A nanobody at the surface of a bacterial DUF4258 protein

The starting design was a nanobody of 114 residues, modelled with all three CDR loops and part of its framework against a bacterial DUF4258 domain-containing protein. All structures were computed, and every statement about binding rests on those predictions rather than on measurement.

Target sequence: MAEQKELNRVKLIISEDTRHLMEKRHILDEDIQRVINYAEATGSKLLIRHTGHYLAYHRPVSVTYWVEYLPRDDGFMVYNTYSHRMEINEEVKE

Starting nanobody: QVQLVESGGGLVQAEGSLRLSCLVSGDISDNSPLGWYRQAPGKQREFVARIFGDISITYADSVRGRFTISKDNSKKTLYLQMGSLQPEDTAVYYCRLITVDGYWGQGTQVTVSS

Here is the predicted structure of the unmutated complex.
């Protein structure tokens, strides 16, 4: 609730194909920004070894959002994103 | 509303050091993404370094190992410690809040003599 007032609206670099995925999956720029804000502020992100991309998730309310991204000089490149309502158990993260 | 004011620029000899400061005023959080950019004469503005929160730090390849970005949240100040300075580091250096609104400082000149 309180975190919504402090969203850092970072620039997202999103291809046309990824924009179409976001539209089909009902994922907004703000949803992605919340994941990236959390991941970058806390370090809670995974490195995908063969691409060098980060994979992160965050559940600000009731929906868990996943974002595959890479930091750029002036923003964040977004490669993939999806969402679900399932809770993630800590013993499954590994 | 956010304002950013850079200071600490000047003339320095090659291999010298300089520390830039950026005073941030306005309603921002300790987790706000802040960074340094620079623009040399006749060139486009380029990324130098970014800090996100307290732990996510990124440098441009050209400054890695020579420059250090840091911040002091109690003083609302972003720093850039520049070491092993070379003439190609000569530029106007800008502080930025790295959001879509894109707040920029007015810049501080750094001149490195050969």

Residues are numbered sequentially along each chain, not by an antibody scheme. In CDR1, Asn31, Ser32 and Pro33 gathered around the target's Asn8. In CDR2, Phe52, Ile55 and Ser56 lay against a target helix bearing Asn37, Glu40, Ala41 and Thr42, while Arg50 and the framework residues Tyr37 and Phe47 faced the target's Arg72 and Asp73. CDR3 ran alongside the target's Arg9, with which Asp101 formed a salt bridge. Each mutant carried one substitution and was compared with the incumbent, the best design up to that point.

The CDR1 substitution S32N was predicted to destabilize the complex. Ser32 had hydrogen-bonded to the target's Asn8. Asparagine can also form hydrogen bonds, though with a longer reach and different geometry, but the mutant could not be placed reliably on the target, leaving the cause uncertain.

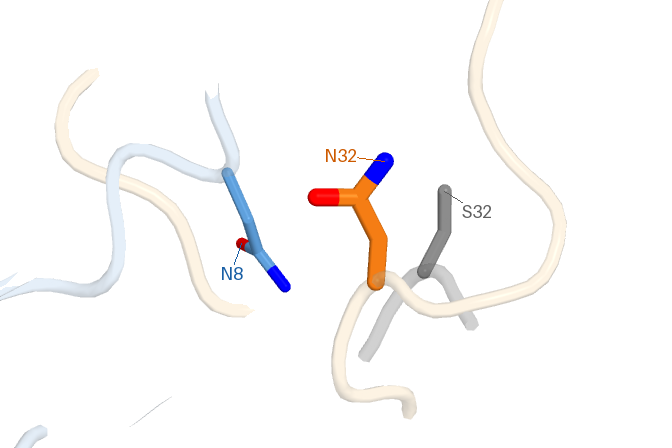
S32N beside the target's Asn8, with the old side chain in gray, the new one in orange and target residues in blue. Dashes in these pictures mark polar contacts in a single prediction; some don't hold up in repeat predictions, and the text doesn't count them.

S56V, in CDR2, made the nanobody less likely to bind, by the model. Ser56 had rested against the target's Glu40 and hydrogen-bonded to both its backbone and its side chain. Valine has no hydroxyl for such bonds, a plausible reason for the loss, although no dependable structure emerged to confirm it.

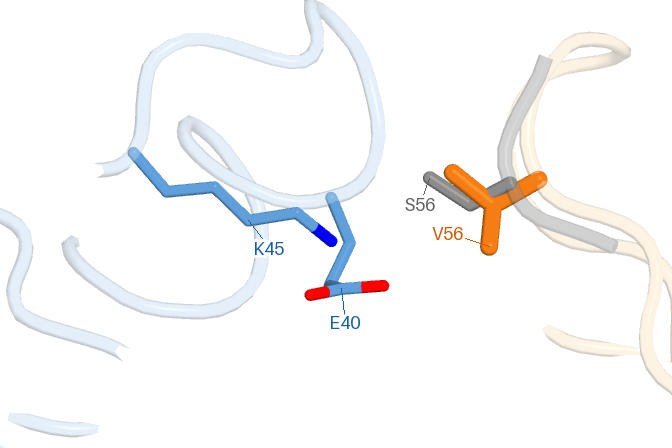
S56V with the target's Glu40 and Lys45.

Placing tyrosine at position 32, S32Y, brought a predicted loss. Tyrosine retains a hydroxyl but carries it at the far end of a ring, where it could hardly reproduce the serine's bond to the target's Asn8. The mutant's position on the target remained unresolved.

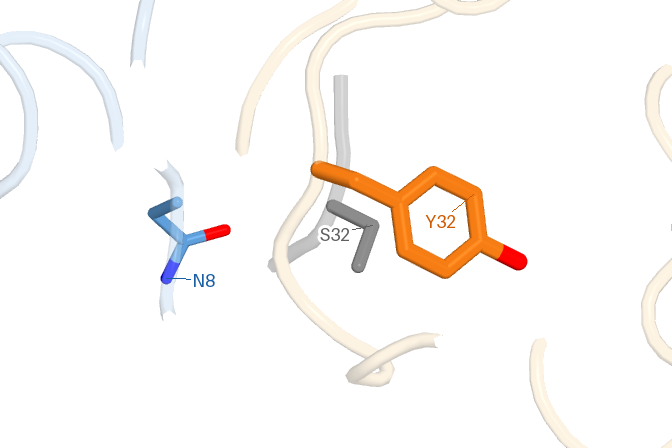
S32Y with the target's Asn8.

F52Y was predicted to destabilize the complex. Phe52 of CDR2 had nestled among the target's Val10, Asn37, Glu40 and Phe76, and the mutant had no well-defined binding mode. Tyrosine differs only by a hydroxyl at the tip of the ring, so the site may have lacked either room or a polar partner for that group.

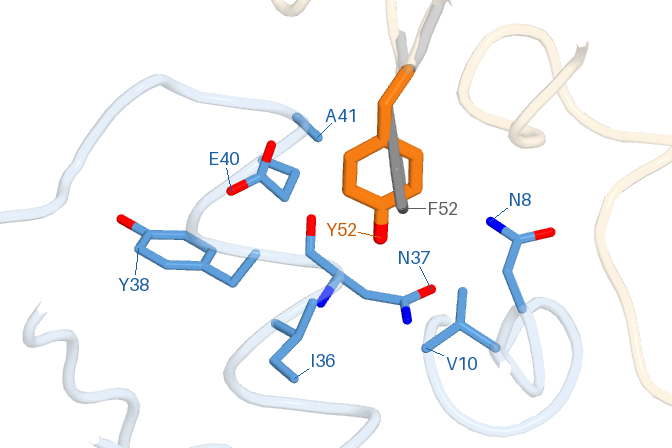
F52Y laid onto the earlier design's pose, with target residues including Val10, Asn37 and Glu40.

With R50K, also in CDR2, the nanobody became far more likely to bind, by the model. Arg50 had hydrogen-bonded to the backbone of the target's Arg72 and Asp73, whereas Lys50 kept only the bond to Arg72. The contacts therefore did not explain the gain. Perhaps lysine's compact amino group was easier to accommodate than arginine's broad guanidinium, while preserving the positive charge. This mutant became the incumbent, and Lys50 was carried forward.

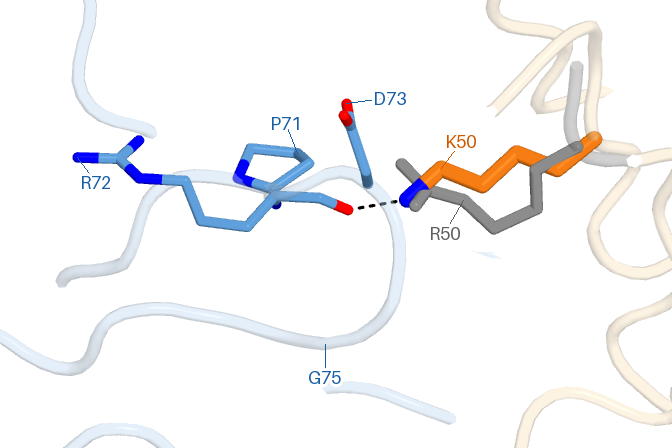
R50K with the target's Pro71, Arg72, Asp73 and Gly75.

A large predicted loss followed S29F in CDR1. Ser29 had only grazed the target's Glu6 and Asn8, yet with phenylalanine there the model could not settle on a complex. A rigid, nonpolar ring may have been a poor match for this polar edge of the site.

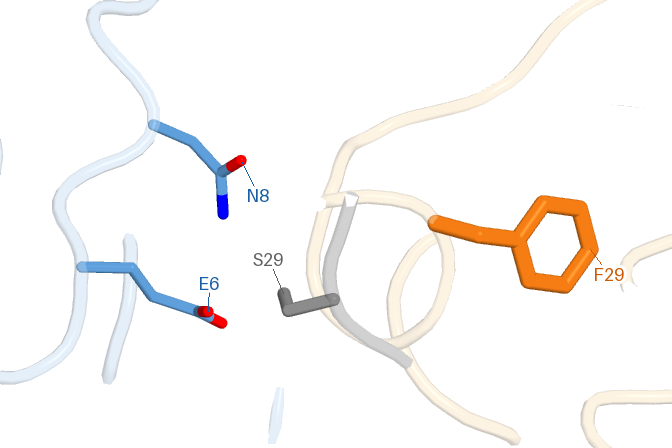
S29F laid onto the earlier design's pose, near the target's Glu6 and Asn8.

The S56A mutant was less likely to bind than the incumbent, by the model. Ala56 merely brushed the target's Glu40 and made none of the serine's hydrogen bonds. Because alanine is essentially serine without its hydroxyl, this result, together with that for valine, suggested that the hydroxyl itself mattered.

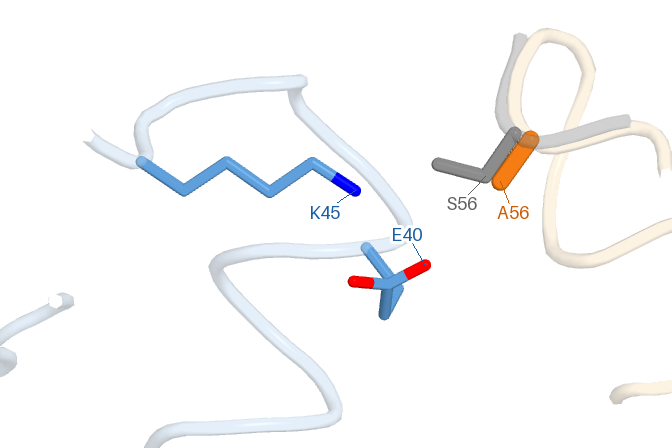
S56A with the target's Glu40 and Lys45.

P33L was predicted to destabilize the complex greatly. Pro33 had lain against the target's Asn8, and no trustworthy arrangement was found for the leucine mutant. Proline is compact and restricts the backbone, so leucine may have both crowded the contact and loosened the end of CDR1.

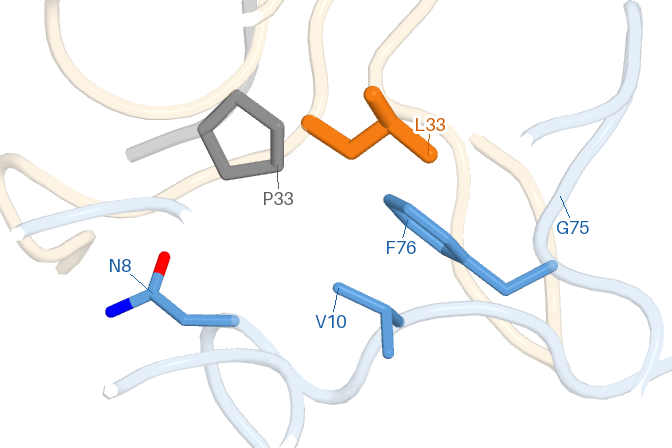
P33L with the target's Asn8, Val10, Gly75 and Phe76.

S32K left the predicted likelihood of binding about unchanged. The serine's hydrogen bond to the target's Asn8 disappeared, and Lys32 made only glancing contact with that residue. The bond thus appeared dispensable, at least with a flexible side chain in its place, and its absence alone was unlikely to explain the asparagine and tyrosine results. The incumbent kept Ser32.

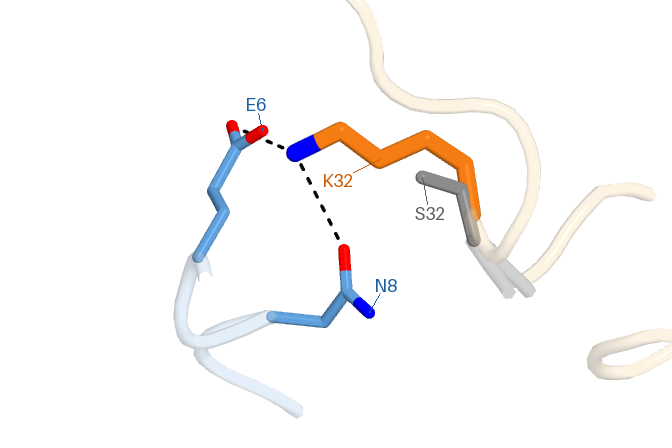
S32K with the target's Glu6 and Asn8.

For F52K, the predicted loss was large. The substitution exchanged the ring lying among the target's Val10, Asn37, Glu40 and Phe76 for a flexible, charged chain, and the resulting complex was poorly defined. Although Glu40 offered an opposite charge nearby, lysine probably could not replace the ring's broad nonpolar surface.

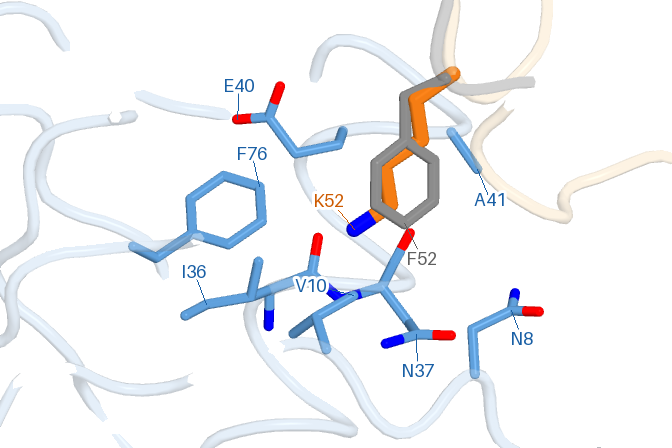
F52K laid onto the earlier design's pose, with target residues including Val10, Asn37, Glu40 and Phe76.

S32T made the nanobody much less likely to bind, by the model. Thr32 preserved the hydrogen bond to the target's Asn8, but elsewhere the nanobody's Asn31 lost contact with the target's Ala41, and its Thr99 with Asn8. Threonine's extra methyl, branching close to the backbone, may have shifted the loop. Across the substitutions at position 32, fit appeared to matter more than the ability to hydrogen-bond.

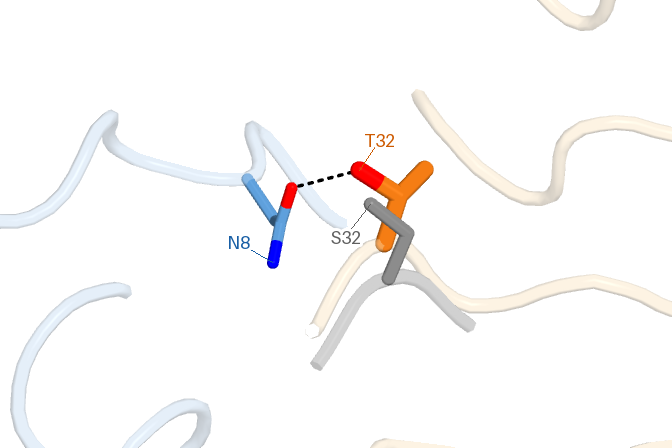
S32T with the target's Asn8.

The substitution P33Y produced a large predicted loss. As with leucine, the proline that had rested on the target's Asn8 gave way to a larger residue, and the nanobody's placement became uncertain. Both results were consistent with a need for proline's small size, its rigid backbone, or both.

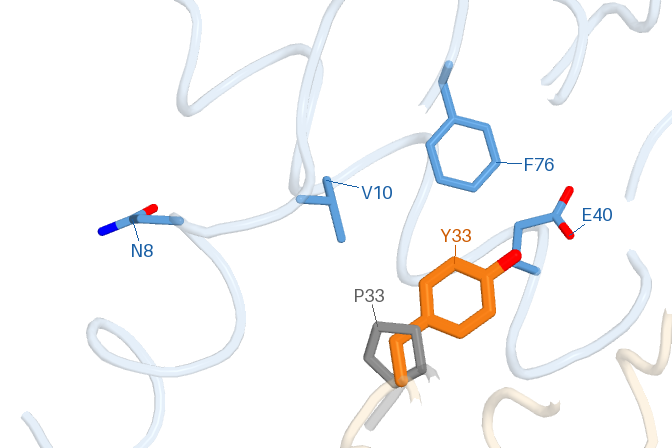
P33Y with the target's Asn8, Val10, Glu40 and Phe76.

F52L was predicted to destabilize the complex severely. Leucine kept the position hydrophobic, but the model found no convincing fit to replace that of Phe52 against the target's Val10, Asn37, Glu40 and Phe76. Since tyrosine and lysine had also lost ground, the site seemed to favor a flat, wholly nonpolar ring, with neither aromaticity nor hydrophobicity sufficient alone.

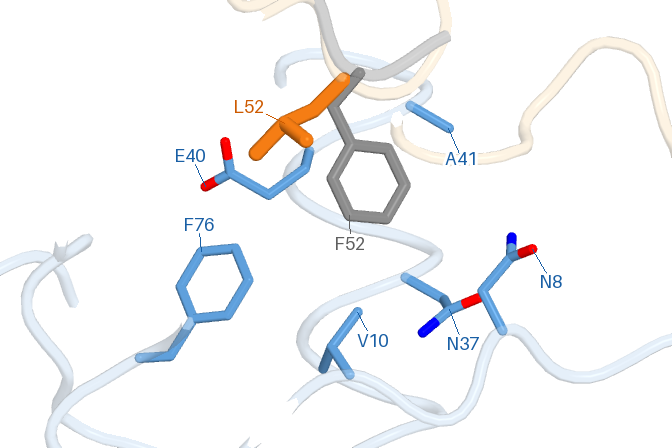
F52L laid onto the earlier design's pose, with target residues including Val10, Asn37, Glu40 and Phe76.

S29R gave no clear predicted gain or loss. Where serine had scarcely reached the target, Arg29 lay against the target's Glu6 and hydrogen-bonded to the backbone of Lys5 and Glu6. The nanobody's Asn31 also gained a hydrogen bond to Asn8 while losing contact with Ala41. This edge evidently tolerated a long polar side chain better than phenylalanine, but the added bonds brought no net benefit, and Ser29 was retained.

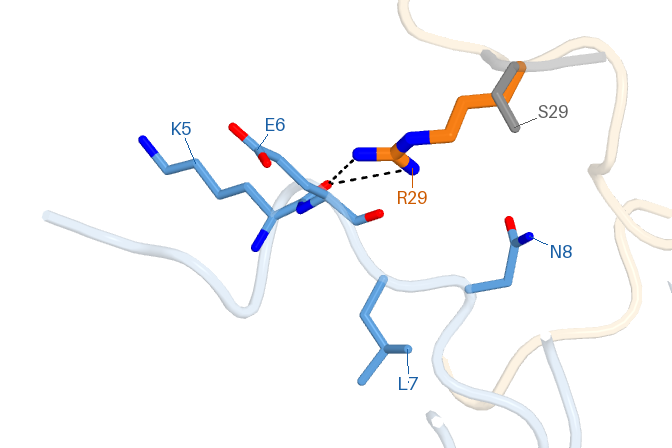
S29R with the target's Lys5, Glu6, Leu7 and Asn8.

Replacing the lysine at position 50 with leucine, K50L, was predicted to destabilize the complex. Leu50 gave up the hydrogen bond to the backbone of the target's Arg72 and leaned on Pro71 and Phe76 instead. The wider interface shifted too. The nanobody's Tyr37 gained packing against Asp73 and Asp74, and its Arg96 bonded to the Asp74 backbone, while Asn31, Ser32 and Phe47 lost contacts with Ala41, Asn8 and Asp73, respectively. Nonpolar packing apparently did not compensate for a charged hydrogen-bond donor here.

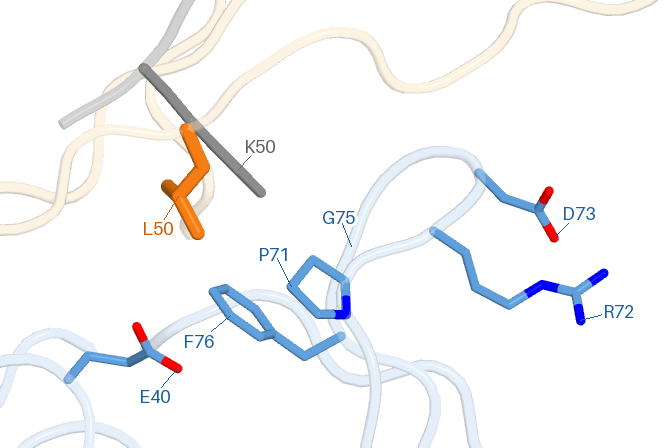
K50L with target residues including Pro71, Arg72, Asp73 and Phe76.

S56T yielded a predicted gain. Thr56 still lay against the target's Glu40 and hydrogen-bonded to its backbone, although the bond to the glutamate side chain was gone. Nearby, the nanobody's Phe52 gained contact with the target's Ala41. Threonine has nearly the shape of valine but keeps a hydroxyl, so the series pointed to the bond with the Glu40 backbone as the useful feature, with the methyl perhaps helping CDR2 settle against the helix. The mutant became the incumbent, carrying both Lys50 and Thr56.

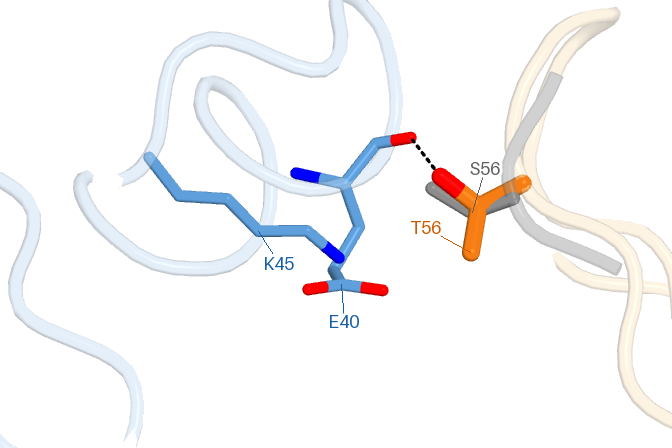
S56T with the target's Glu40 and Lys45.

In CDR3, T99Y left the nanobody far less likely to bind, by the model. Thr99 had sat against the target's Asn8 and Arg9, and the tyrosine mutant could not be positioned with any certainty. The large ring may have obstructed the close approach of CDR3 to this target loop.

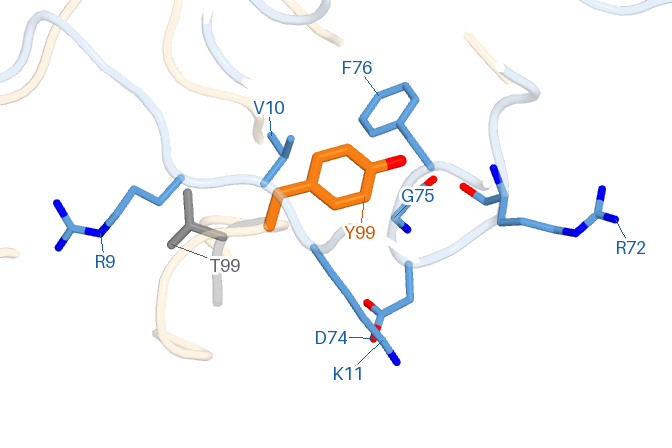
T99Y laid onto the earlier design's pose, with target residues including Arg9, Val10 and Lys11.

V100D was predicted to destabilize the complex markedly. Val100 had formed a backbone-to-backbone hydrogen bond with the target's Arg9 and packed against Arg9 and Lys11. Aspartate might seem suited to these basic neighbors, but the mutant gave no reliable complex. Arginine and lysine have long hydrocarbon stems, and valine had probably made a nonpolar contact with them that a short carboxylate could not reproduce.

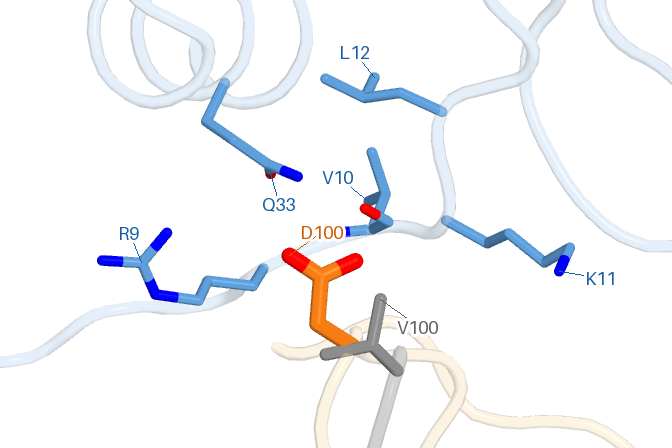
V100D with target residues including Arg9, Val10 and Lys11.

The best design overall combined R50K and S56T. It was far more likely to bind than the starting nanobody, by the model, although its interface was predicted with only moderate confidence. In this complex the nanobody's Arg96 formed a salt bridge with the target's Asp74, and Tyr37 hydrogen-bonded to the same residue. The starting salt bridge between Asp101 and the target's Arg9 was no longer seen.

Final nanobody: QVQLVESGGGLVQAEGSLRLSCLVSGDISDNSPLGWYRQAPGKQREFVAKIFGDITITYADSVRGRFTISKDNSKKTLYLQMGSLQPEDTAVYYCRLITVDGYWGQGTQVTVSS

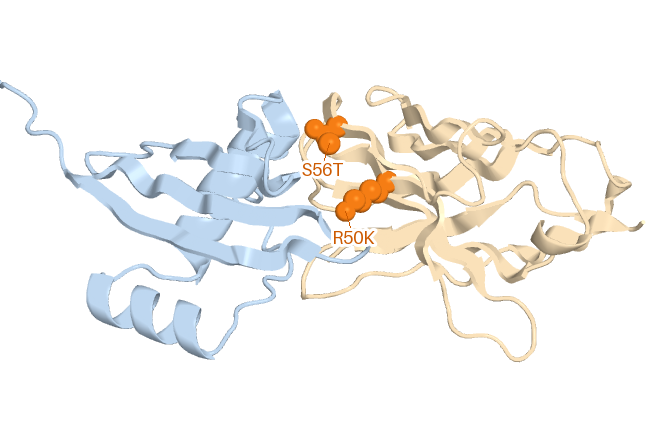
The whole final complex, with the target in pale blue, the nanobody in pale orange and the side chains that differ from the start as orange spheres.

For this target, the predictions favored a binder anchored through CDR2. Position 52 called for phenylalanine against the target's Val10, Phe76 and the helix around Glu40, in preference to tyrosine, leucine or lysine. Position 50 did best with lysine bonding to the backbone of the target's Arg72, ahead of arginine or leucine. Position 56 called for a small hydroxyl-bearing residue directed at the Glu40 backbone, preferably threonine, with alanine and valine to be avoided.

Along the target's loop from Asn8 to Lys11, the predictions favored keeping the binder's compact Pro33 and Thr99 and its nonpolar Val100. Position 32 accepted serine or lysine, and position 29 serine or arginine. The changes to avoid on this side were aromatic rings at 29, 32, 33 or 99, asparagine or threonine at 32, leucine at 33 and aspartate at 100. Throughout, the fit of a side chain appeared to be a better guide to predicted binding than added hydrogen bonds or a nearby opposite charge.